A nanobody against a putative response regulator from Flavobacteriaceae

The surface covered by the binder is made of helices and their adjoining loops, with aliphatic side chains set among polar and charged ones. It belongs to a putative two-component system response regulator from Flavobacteriaceae, of which the sequence here may be a single domain. The binder is a nanobody of 121 residues, numbered sequentially rather than by an antibody scheme. Every structure and every effect on binding described here comes from computation, and none has been measured.

Target sequence: MKIKTAIADDNTFLITAIKEKLSFFDNIDLKFTALNGAELLAKLNDNYNIDIILMDIEMPVLNGIETTELVKQKYPHIKIIMLTVFDNDENIFNAIKAGQMVIY

Starting nanobody: QVQLQESGGGVVGPGGSLRLACAFSGRSVSSFIAAWFRQTPGEERDFVAAIAAGKDETSYGDFVEGRFTITRDNAKNTVNLQMNFLKPEDTADYYCAALLIDPNKEPTFYWGQGTQVTVSS

Computed backbone of the complex, before any changes:
């Protein structure tokens, strides 16, 4: 079964790069992307079934820390991987497989 | 009870302008992150703009390209979307949305019923 994944990051170039790298892994299903935490939460509210969110910290309107708190409150089974703890695509993929989460 | 009601949609020629308004009832608009989304039939909703709760920080979808401005008017209890230099591809139903941030409650989304914008060539 594919890992249903979403990305939240205000940098569209980074989103595109992550999407491209994730496309090489046939067990990852990227369901949607979001430019800020409010957009992310709105899309989750539309009944997307998501396993993992790749979450950037620095986003406008609702940042990644604030968004993480709200997601865990409403969707406690979604795992969140903070992008700012990784500096390459291999580390992101390994974190998805391991289910790693950073909470502050 | 919180309710959102959009207004200001209509038909305009290319290059024209419209101002959408979203009226909040039941609670002060300053308590919400407010946003606009748009949708064409058969497609998913597109993010248009958002404004942070209690401050003027904003975010826009890439397609906006500086043409739209989201603002909050606390006195009128509204969130507004000024839309300039409209193009045919901006034709859509525009929805107001709001996220209530309350430290003691689950986050709750509220949606308006939508207002149609048609840019005819």
């Amino acid at each position: 079964m594919k890992i249903k994944t979403a990305i939240a990051d205000d940098n569209t170039f980074l989103i595109t790069a992550i999407k491209e790298k994730l496309s090489f892994f046939d067990n990852i299903d990227l369901k949607f992307t979001a430019l800020n935490g409010a957009e992310l939460l709105a899309k989750l509210n539309d009944n997307y079934n998501i396993d993992i969110i790749l979450m950037d910290i620095e986003m406008p309107v609702l940042n990644g820390i604030e968004t993480t708190e709200l997601v865990k409150q409403k969707y406690p089974h979604i795992k969140i991987i903070m992008l700012t703890v990784f500096d390459n695509d291999e580390n992101i993929f390994n974190a998805i497989k391991a289910g790693q989460m950073v909470i502050y | 009870q919180v309710q959102l009601q959009e207004s200001g949609g209509g038909v305009v020629g290319p290059g024209g302008s419209l101002r959408l308004a979203c009226a909040f009832s039941g609670r002060s608009v300053s308590s919400f992150i407010a946003a606009w989304f748009r949708q064409t039939p058969g497609e998913e909703r597109d993010f248009v703009a958002a404004i942070a709760a209690g401050k003027d920080e904003t975010s826009y979808g890439d397609f906006v390209e500086g043409r739209f401005t989201i603002t909050r008017d606390n006195a009128k209890n509204t969130v507004n979307l000024q839309m300039n230099f409209l193009k045919p591809e901006d034709t859509a139903d525009y929805y107001c949305a709001a996220l209530l941030i309350d430290p003691n409650k689950e986050p709750t989304f509220y949606w308006g019923q939508g207002t149609q914008v048609t840019v005819s060539s």

In the starting model, the binder's CDR1 and CDR2 meet the target loop bearing Pro60, Val61 and Leu62, while CDR3 lies across target Leu41, Ala42, Leu70, Gln73 and Lys74. The framework also takes part, reaching target Glu39, Asp46 and Tyr48. All mutations are in the binder, and each mutant is made from and compared with the working design, the best one found up to that point.

The first mutant carries K55R in CDR2, where Lys55 has no lasting contact with the target. With this mutation, binding would probably be unchanged, and it is not kept. Arg55 hydrogen-bonds to the backbone of target Val61, but an exposed bond may gain little over the bonds to water it replaces.

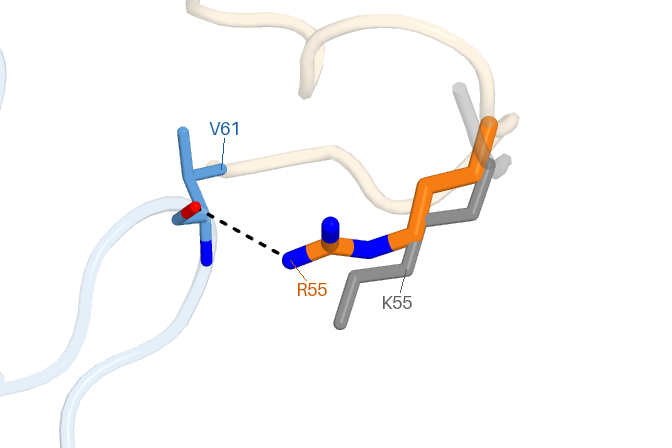
K55R beside target Val61, with the old side chain in gray, the new one in orange and the target in blue. Here and below, any dashes link polar atoms that lie close in one sampled model; only those that persist from model to model count as bonds in the text.

E57F and S59L alter two CDR2 residues that rest against target Pro60. Glu57 also hydrogen-bonds to the backbone of target Val61, and Ser59 to target Asn36. The mutant is predicted to bind far more loosely and cannot be placed reliably on the target. Neither new side chain can form those bonds, a plausible cause, although the pair does not separate their effects.

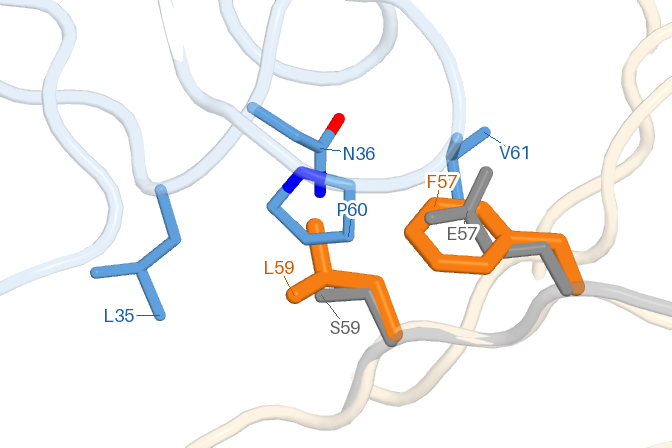
E57F and S59L laid onto the earlier design's pose, with target Leu35, Asn36, Pro60 and Val61.

E57V replaces the same glutamate, together with L99I in CDR3, where Leu99 grazes target Leu41 and Leu62. Affinity probably sinks below that of the working design, and the binding mode becomes uncertain. Valine lacks the reach and polarity of glutamate, but the altered branching at position 99 could also contribute.

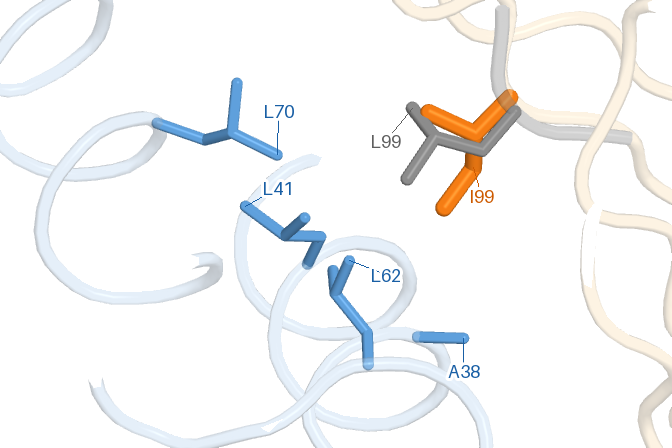
L99I with target Ala38, Leu41, Leu62 and Leu70.

I51M in CDR2 is paired with N104G in CDR3. Ile51 only brushes target Val61, and Asn104 has no consistent partner. Together the mutations make the nanobody bind better in the prediction, and this becomes the working design. Met51 remains marginal to Val61, and Gly104 lightly touches target Gln73. Such faint contacts do not explain the gain, though glycine may let the loop bend more comfortably.

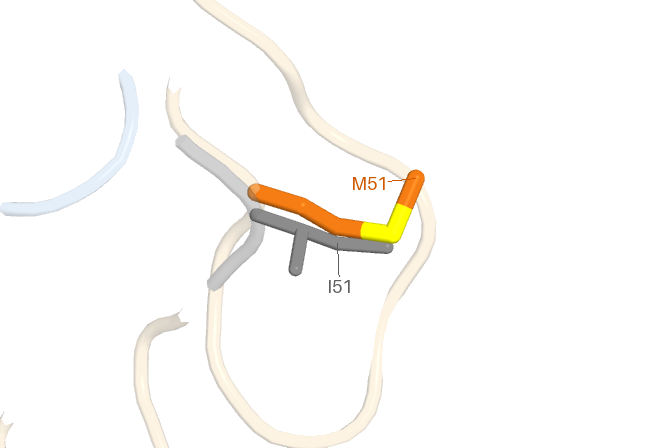
I51M, with no target residue near enough to be drawn.

K105Y and F109S both fall in CDR3. Lys105 now skims target Gln73, while Phe109 lies against target Leu41, Ala42 and Asn45. Computed affinity decreases sharply, and no dependable complex emerges. Serine may leave a hydrophobic patch uncovered, or tyrosine may disturb the loop.

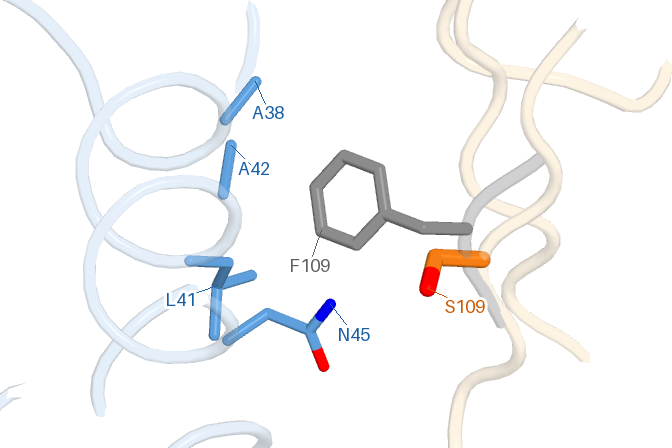
F109S with target Ala38, Leu41, Ala42 and Asn45.

S59D changes only the serine that bonds to target Asn36 and rests on target Pro60. It is predicted to destabilize binding. Asp59 preserves both interactions, so the contacts leave the loss unexplained. A larger, charged group may be harder to accommodate here than a hydroxyl.

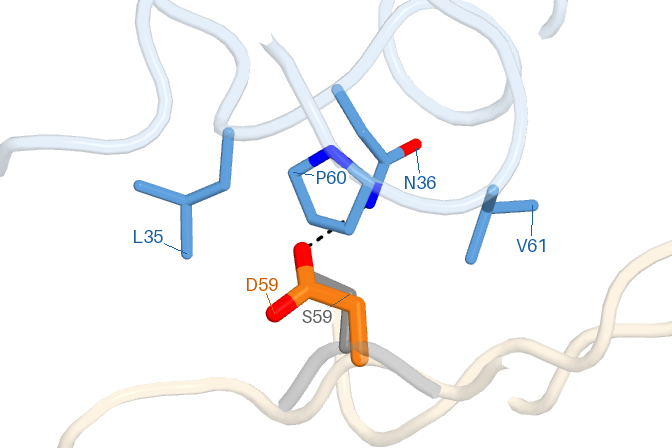
S59D with target Leu35, Asn36, Pro60 and Val61.

K105R exchanges the lysine at the edge of target Gln73 for another basic residue. Binding would probably stay about the same, and the lysine is retained. Arg105 bonds to Gln73 through its backbone, an interaction that needs nothing specific to arginine.

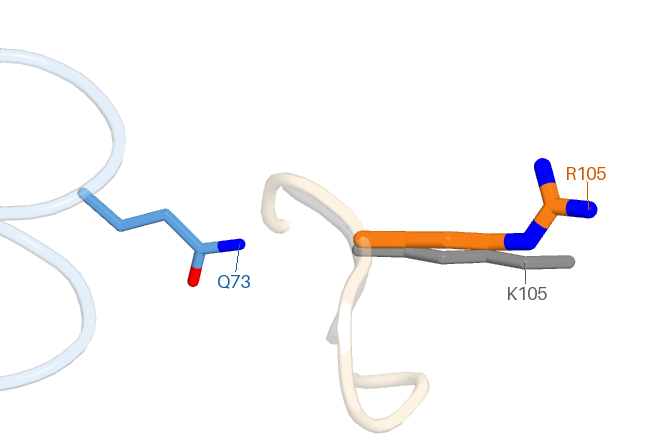
K105R beside target Gln73.

I33S is combined with S59N. Ile33, in CDR1, sits against target Val61 and Leu62, and Ser59 contacts target Asn36 and Pro60. This mutant is expected to bind more loosely. Asn59 keeps the contacts of serine, whereas Ser33 leaves Leu62 and scarcely reaches Val61. Lost hydrophobic contact is a likely factor, but S59D shows that position 59 can be costly even with its contacts intact.

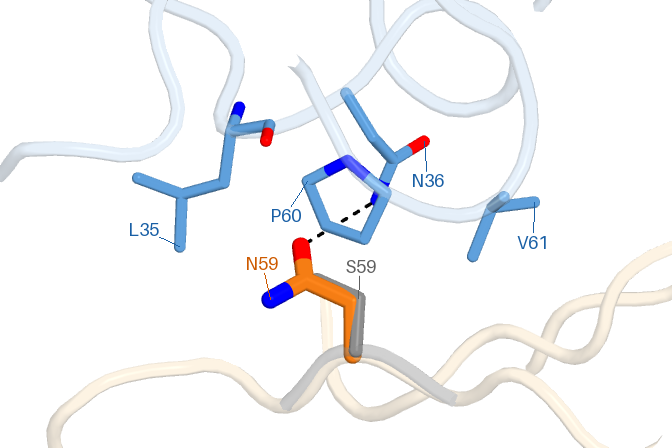
S59N with target Leu35, Asn36, Pro60 and Val61.

E57Y and I101V replace the glutamate at target Pro60 and Val61 and the CDR3 isoleucine that covers target Leu62 and Leu70. Predicted affinity falls far below that of the working design, with no trustworthy placement of the binder. A ring may fit poorly at position 57, and the shorter Val101 may cover the leucines less well.

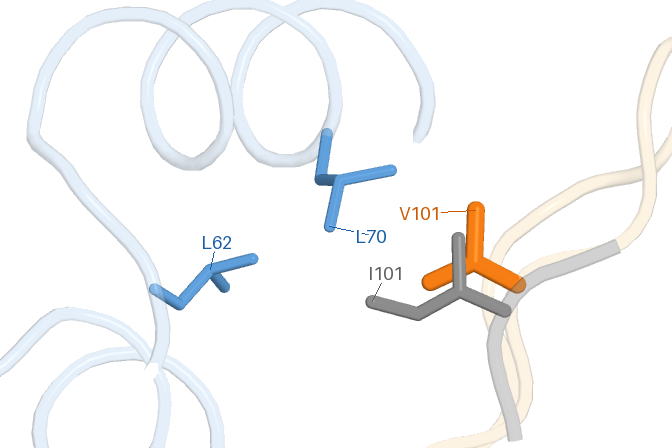
I101V with target Leu62 and Leu70.

I33V trims the isoleucine that meets target Val61 and Leu62, while T58W enlarges a CDR2 residue on the fringe of target Pro60 and Val61. The pair makes no appreciable difference to modelled binding and is not carried forward. Val33 lightly contacts target Ala38 and Val61, and Trp58 stays peripheral. The binder's Glu57 trades its hydrogen bond to Val61 for simple contact, which suggests that this bond is not indispensable.

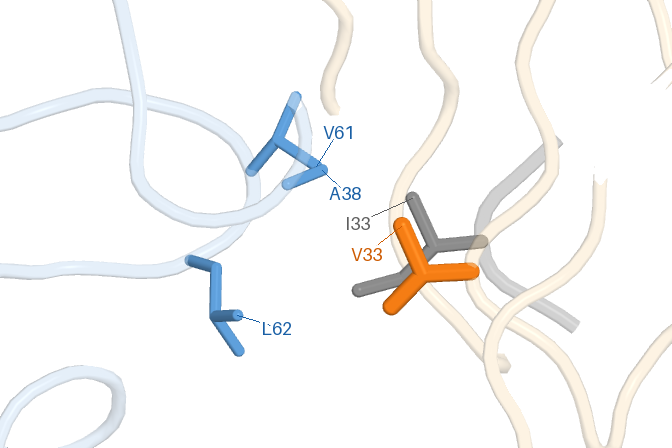
I33V with target Ala38, Val61 and Leu62.

E57F is next made alone, replacing the side chain that lies on target Pro60 and bonds to the Val61 backbone. Predicted affinity decreases greatly, and the complex is again unresolved. This mutation is therefore sufficient for a loss like that seen when it accompanies S59L. Since the preceding mutant tolerates losing the bond, the bulk or nonpolar character of the ring probably matters too.

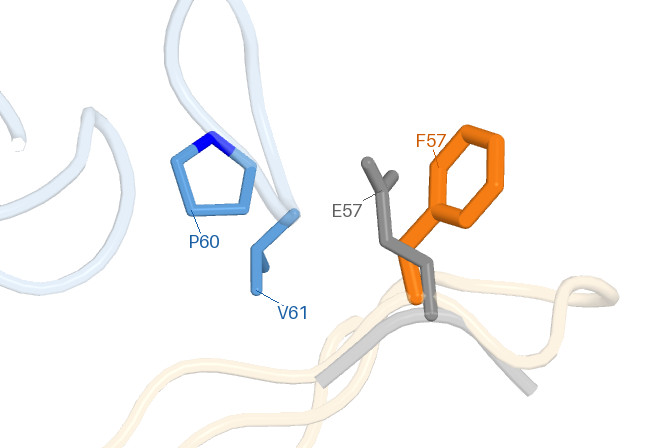
E57F beside target Pro60 and Val61.

S59D returns with G104R, changing the serine at target Asn36 and Pro60 and the glycine that brushes target Gln73. The combination is computed to be destabilizing. Asp59 again keeps its contacts, and Arg104 finds no stable partner. S59D alone gives a similar result, so the arginine need not be responsible.

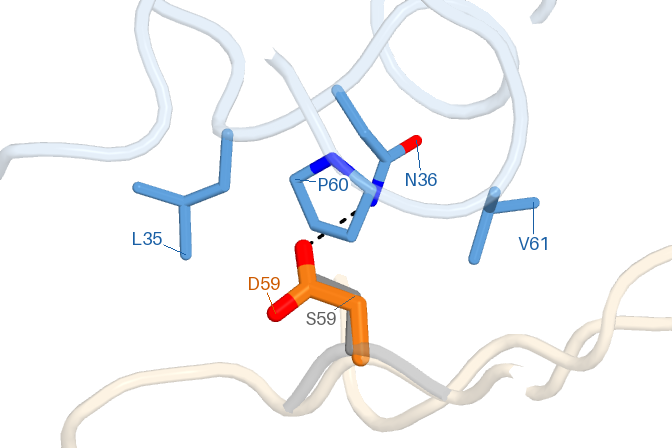
S59D, from the double mutant, with target Leu35, Asn36, Pro60 and Val61.

M51F and G104R alter residues that only graze target Val61 and Gln73, respectively. With both in place, binding would probably be weakened. Neither new residue holds a contact. The binder's Lys55 gains a salt bridge to target Glu66, but its Glu57 comes away from target Pro60, hinting that the ring at position 51 shifts CDR2.

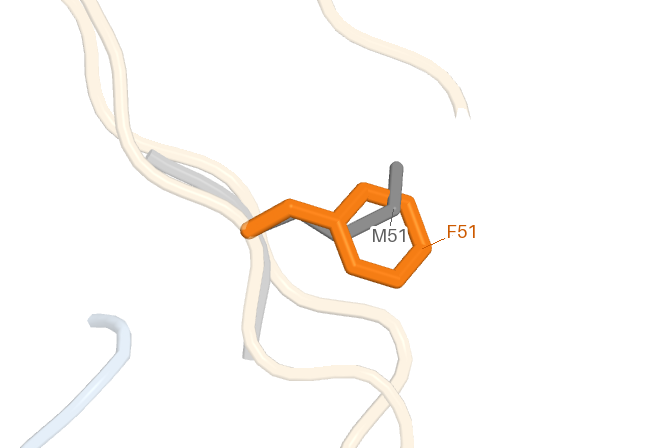
M51F, with no target residue within drawing range.

E106N and P107V change adjacent CDR3 residues that both lie against target Lys74, with Pro107 also on target Leu70. The mutant is predicted to bind far more tightly and becomes the working design. Asn106 hydrogen-bonds to target Gln73, and Val107 keeps the contact with Leu70. Elsewhere in the loop, Leu99 meets target Ala38, the Gly104 backbone bonds to Gln73, and Lys105 reaches target Glu69. Removing the rigid proline may let CDR3 settle along the helix, and the amide may supply a better polar match, but neither mutation is tested alone.

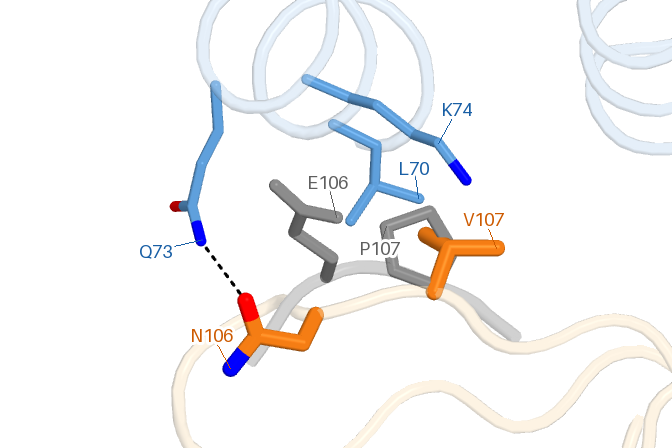
E106N and P107V with target Leu70, Gln73 and Lys74.

M51I restores the original residue where Met51 skims target Val61, and G104R replaces the glycine now bonded to target Gln73. Affinity probably stays level, and the working design stands. Ile51 is just as peripheral, and Arg104 makes the same backbone bond. With this version of CDR3, the earlier choices at these positions appear to matter little.

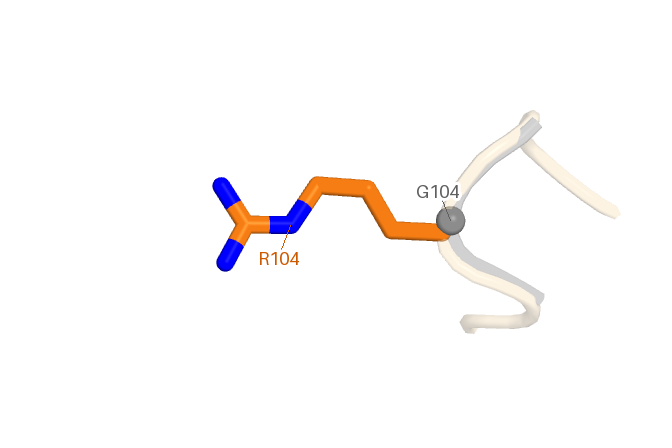
G104R, with no target residue close enough to appear.

P103R affects a CDR3 proline that has no regular contact with the target. The nanobody is expected to bind no differently, and the proline stays. Arg103 also makes no lasting contact, consistent with a position facing solvent.

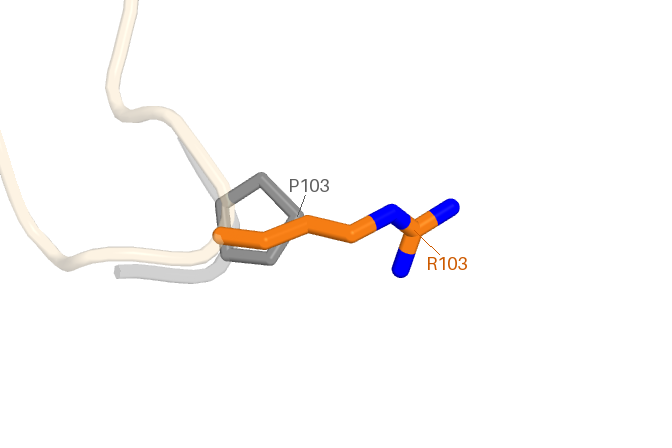
P103R, with no target residue in drawing range.

I33W is made with M51V. Here Ile33 rests on target Leu62, and Met51 is at the margin of target Val61. Modelled affinity decreases markedly. Trp33 touches target Ala38, Val61 and Leu62 and bonds to the Val61 backbone, while Val51 remains marginal. However, the binder's Asn106 loses its bond to target Gln73. The large indole may displace CDR3 in making its own contacts, although a contribution from Val51 cannot be excluded.

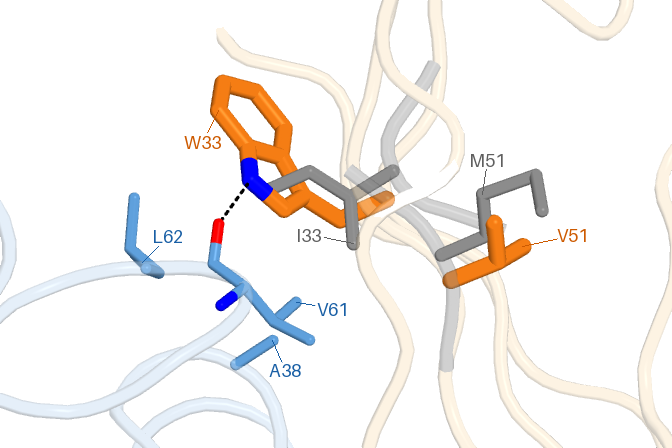
I33W and M51V with target Ala38, Val61 and Leu62.

F109V shortens the side chain lying across target Leu41, Ala42 and Asn45. It is predicted to stabilize binding and is adopted into the working design. Val109 keeps only the Asn45 contact, while framework residues Phe37, Glu44 and Arg45 gain contact with target Lys43, Tyr48 and Asp46, respectively. The binder's Gly104 loses its bond to target Gln73, and Lys105 leaves target Glu69 and Leu70. A smaller residue probably lets the framework sit closer. The earlier loss with F109S may thus reflect the polarity of serine, or the accompanying K105Y, more than the missing ring.

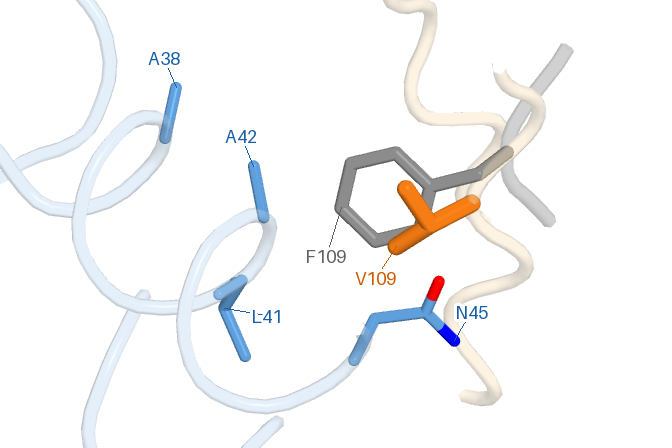
F109V with target Ala38, Leu41, Ala42 and Asn45.

A52Y places an aromatic side chain in CDR2 where Ala52 sits against target Val61. Binding would probably be severely compromised, and the mutation is not kept. Tyr52 still contacts Val61, as the binder's Glu57 now does through packing as well. The contacts do not account for the loss, though a ring may crowd a space suited to a methyl group.

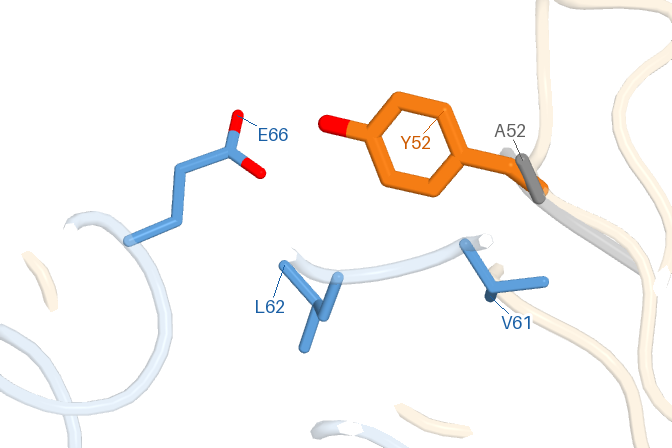
A52Y with target Val61, Leu62 and Glu66.

The best design overall carries I51M, N104G, E106N, P107V and F109V. It is predicted to bind far better than the starting nanobody, and its interface is modelled with confidence.

Final nanobody: QVQLQESGGGVVGPGGSLRLACAFSGRSVSSFIAAWFRQTPGEERDFVAAMAAGKDETSYGDFVEGRFTITRDNAKNTVNLQMNFLKPEDTADYYCAALLIDPGKNVTVYWGQGTQVTVSS

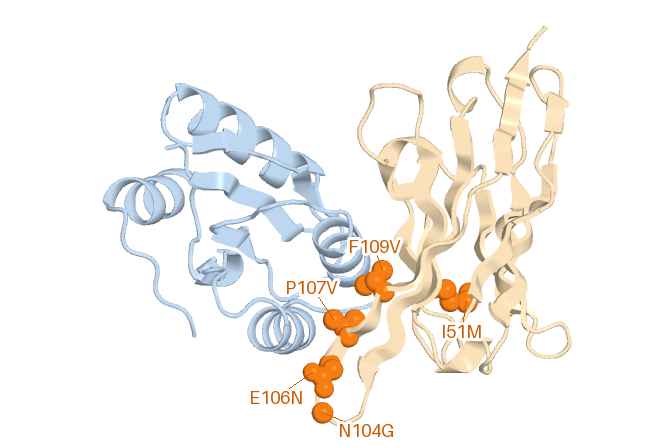
The final complex, with the target in pale blue, the binder in pale orange and the side chains that differ from the start as orange spheres.

Around the target's Pro60 to Leu62 loop and nearby Asn36, the predictions favor a close fit of modest side chains: alanine at binder position 52, glutamate at 57, serine at 59 and an aliphatic residue such as isoleucine at 33. They disfavor aromatic rings at 52 and 57 and aspartate at 59. Tryptophan at 33 and phenylalanine at 51 also look unfavorable, though each is seen only alongside another mutation.

Along the target helices, the predictions favor aliphatic CDR3 residues, with Leu99 on target Ala38 and Leu41, and Ile101 and Val107 on target Leu70. Asn106, introduced together with Val107, provides a neutral hydrogen-bonding partner for target Gln73. Position 109 is best filled by a compact nonpolar residue, which appears to make room for the framework. There, Phe37, Phe47 and Trp111 cover the target helix from Glu39 to Asn45, Glu44 bonds to target Tyr48, and Arg45 pairs with target Asp46, although none of these framework residues is varied. Arginine at the peripheral positions 55, 103, 104 and 105 brings no predicted gain. On this surface, the predictions favor side chains sized to let the loops and framework seat together over larger ones that merely add contacts.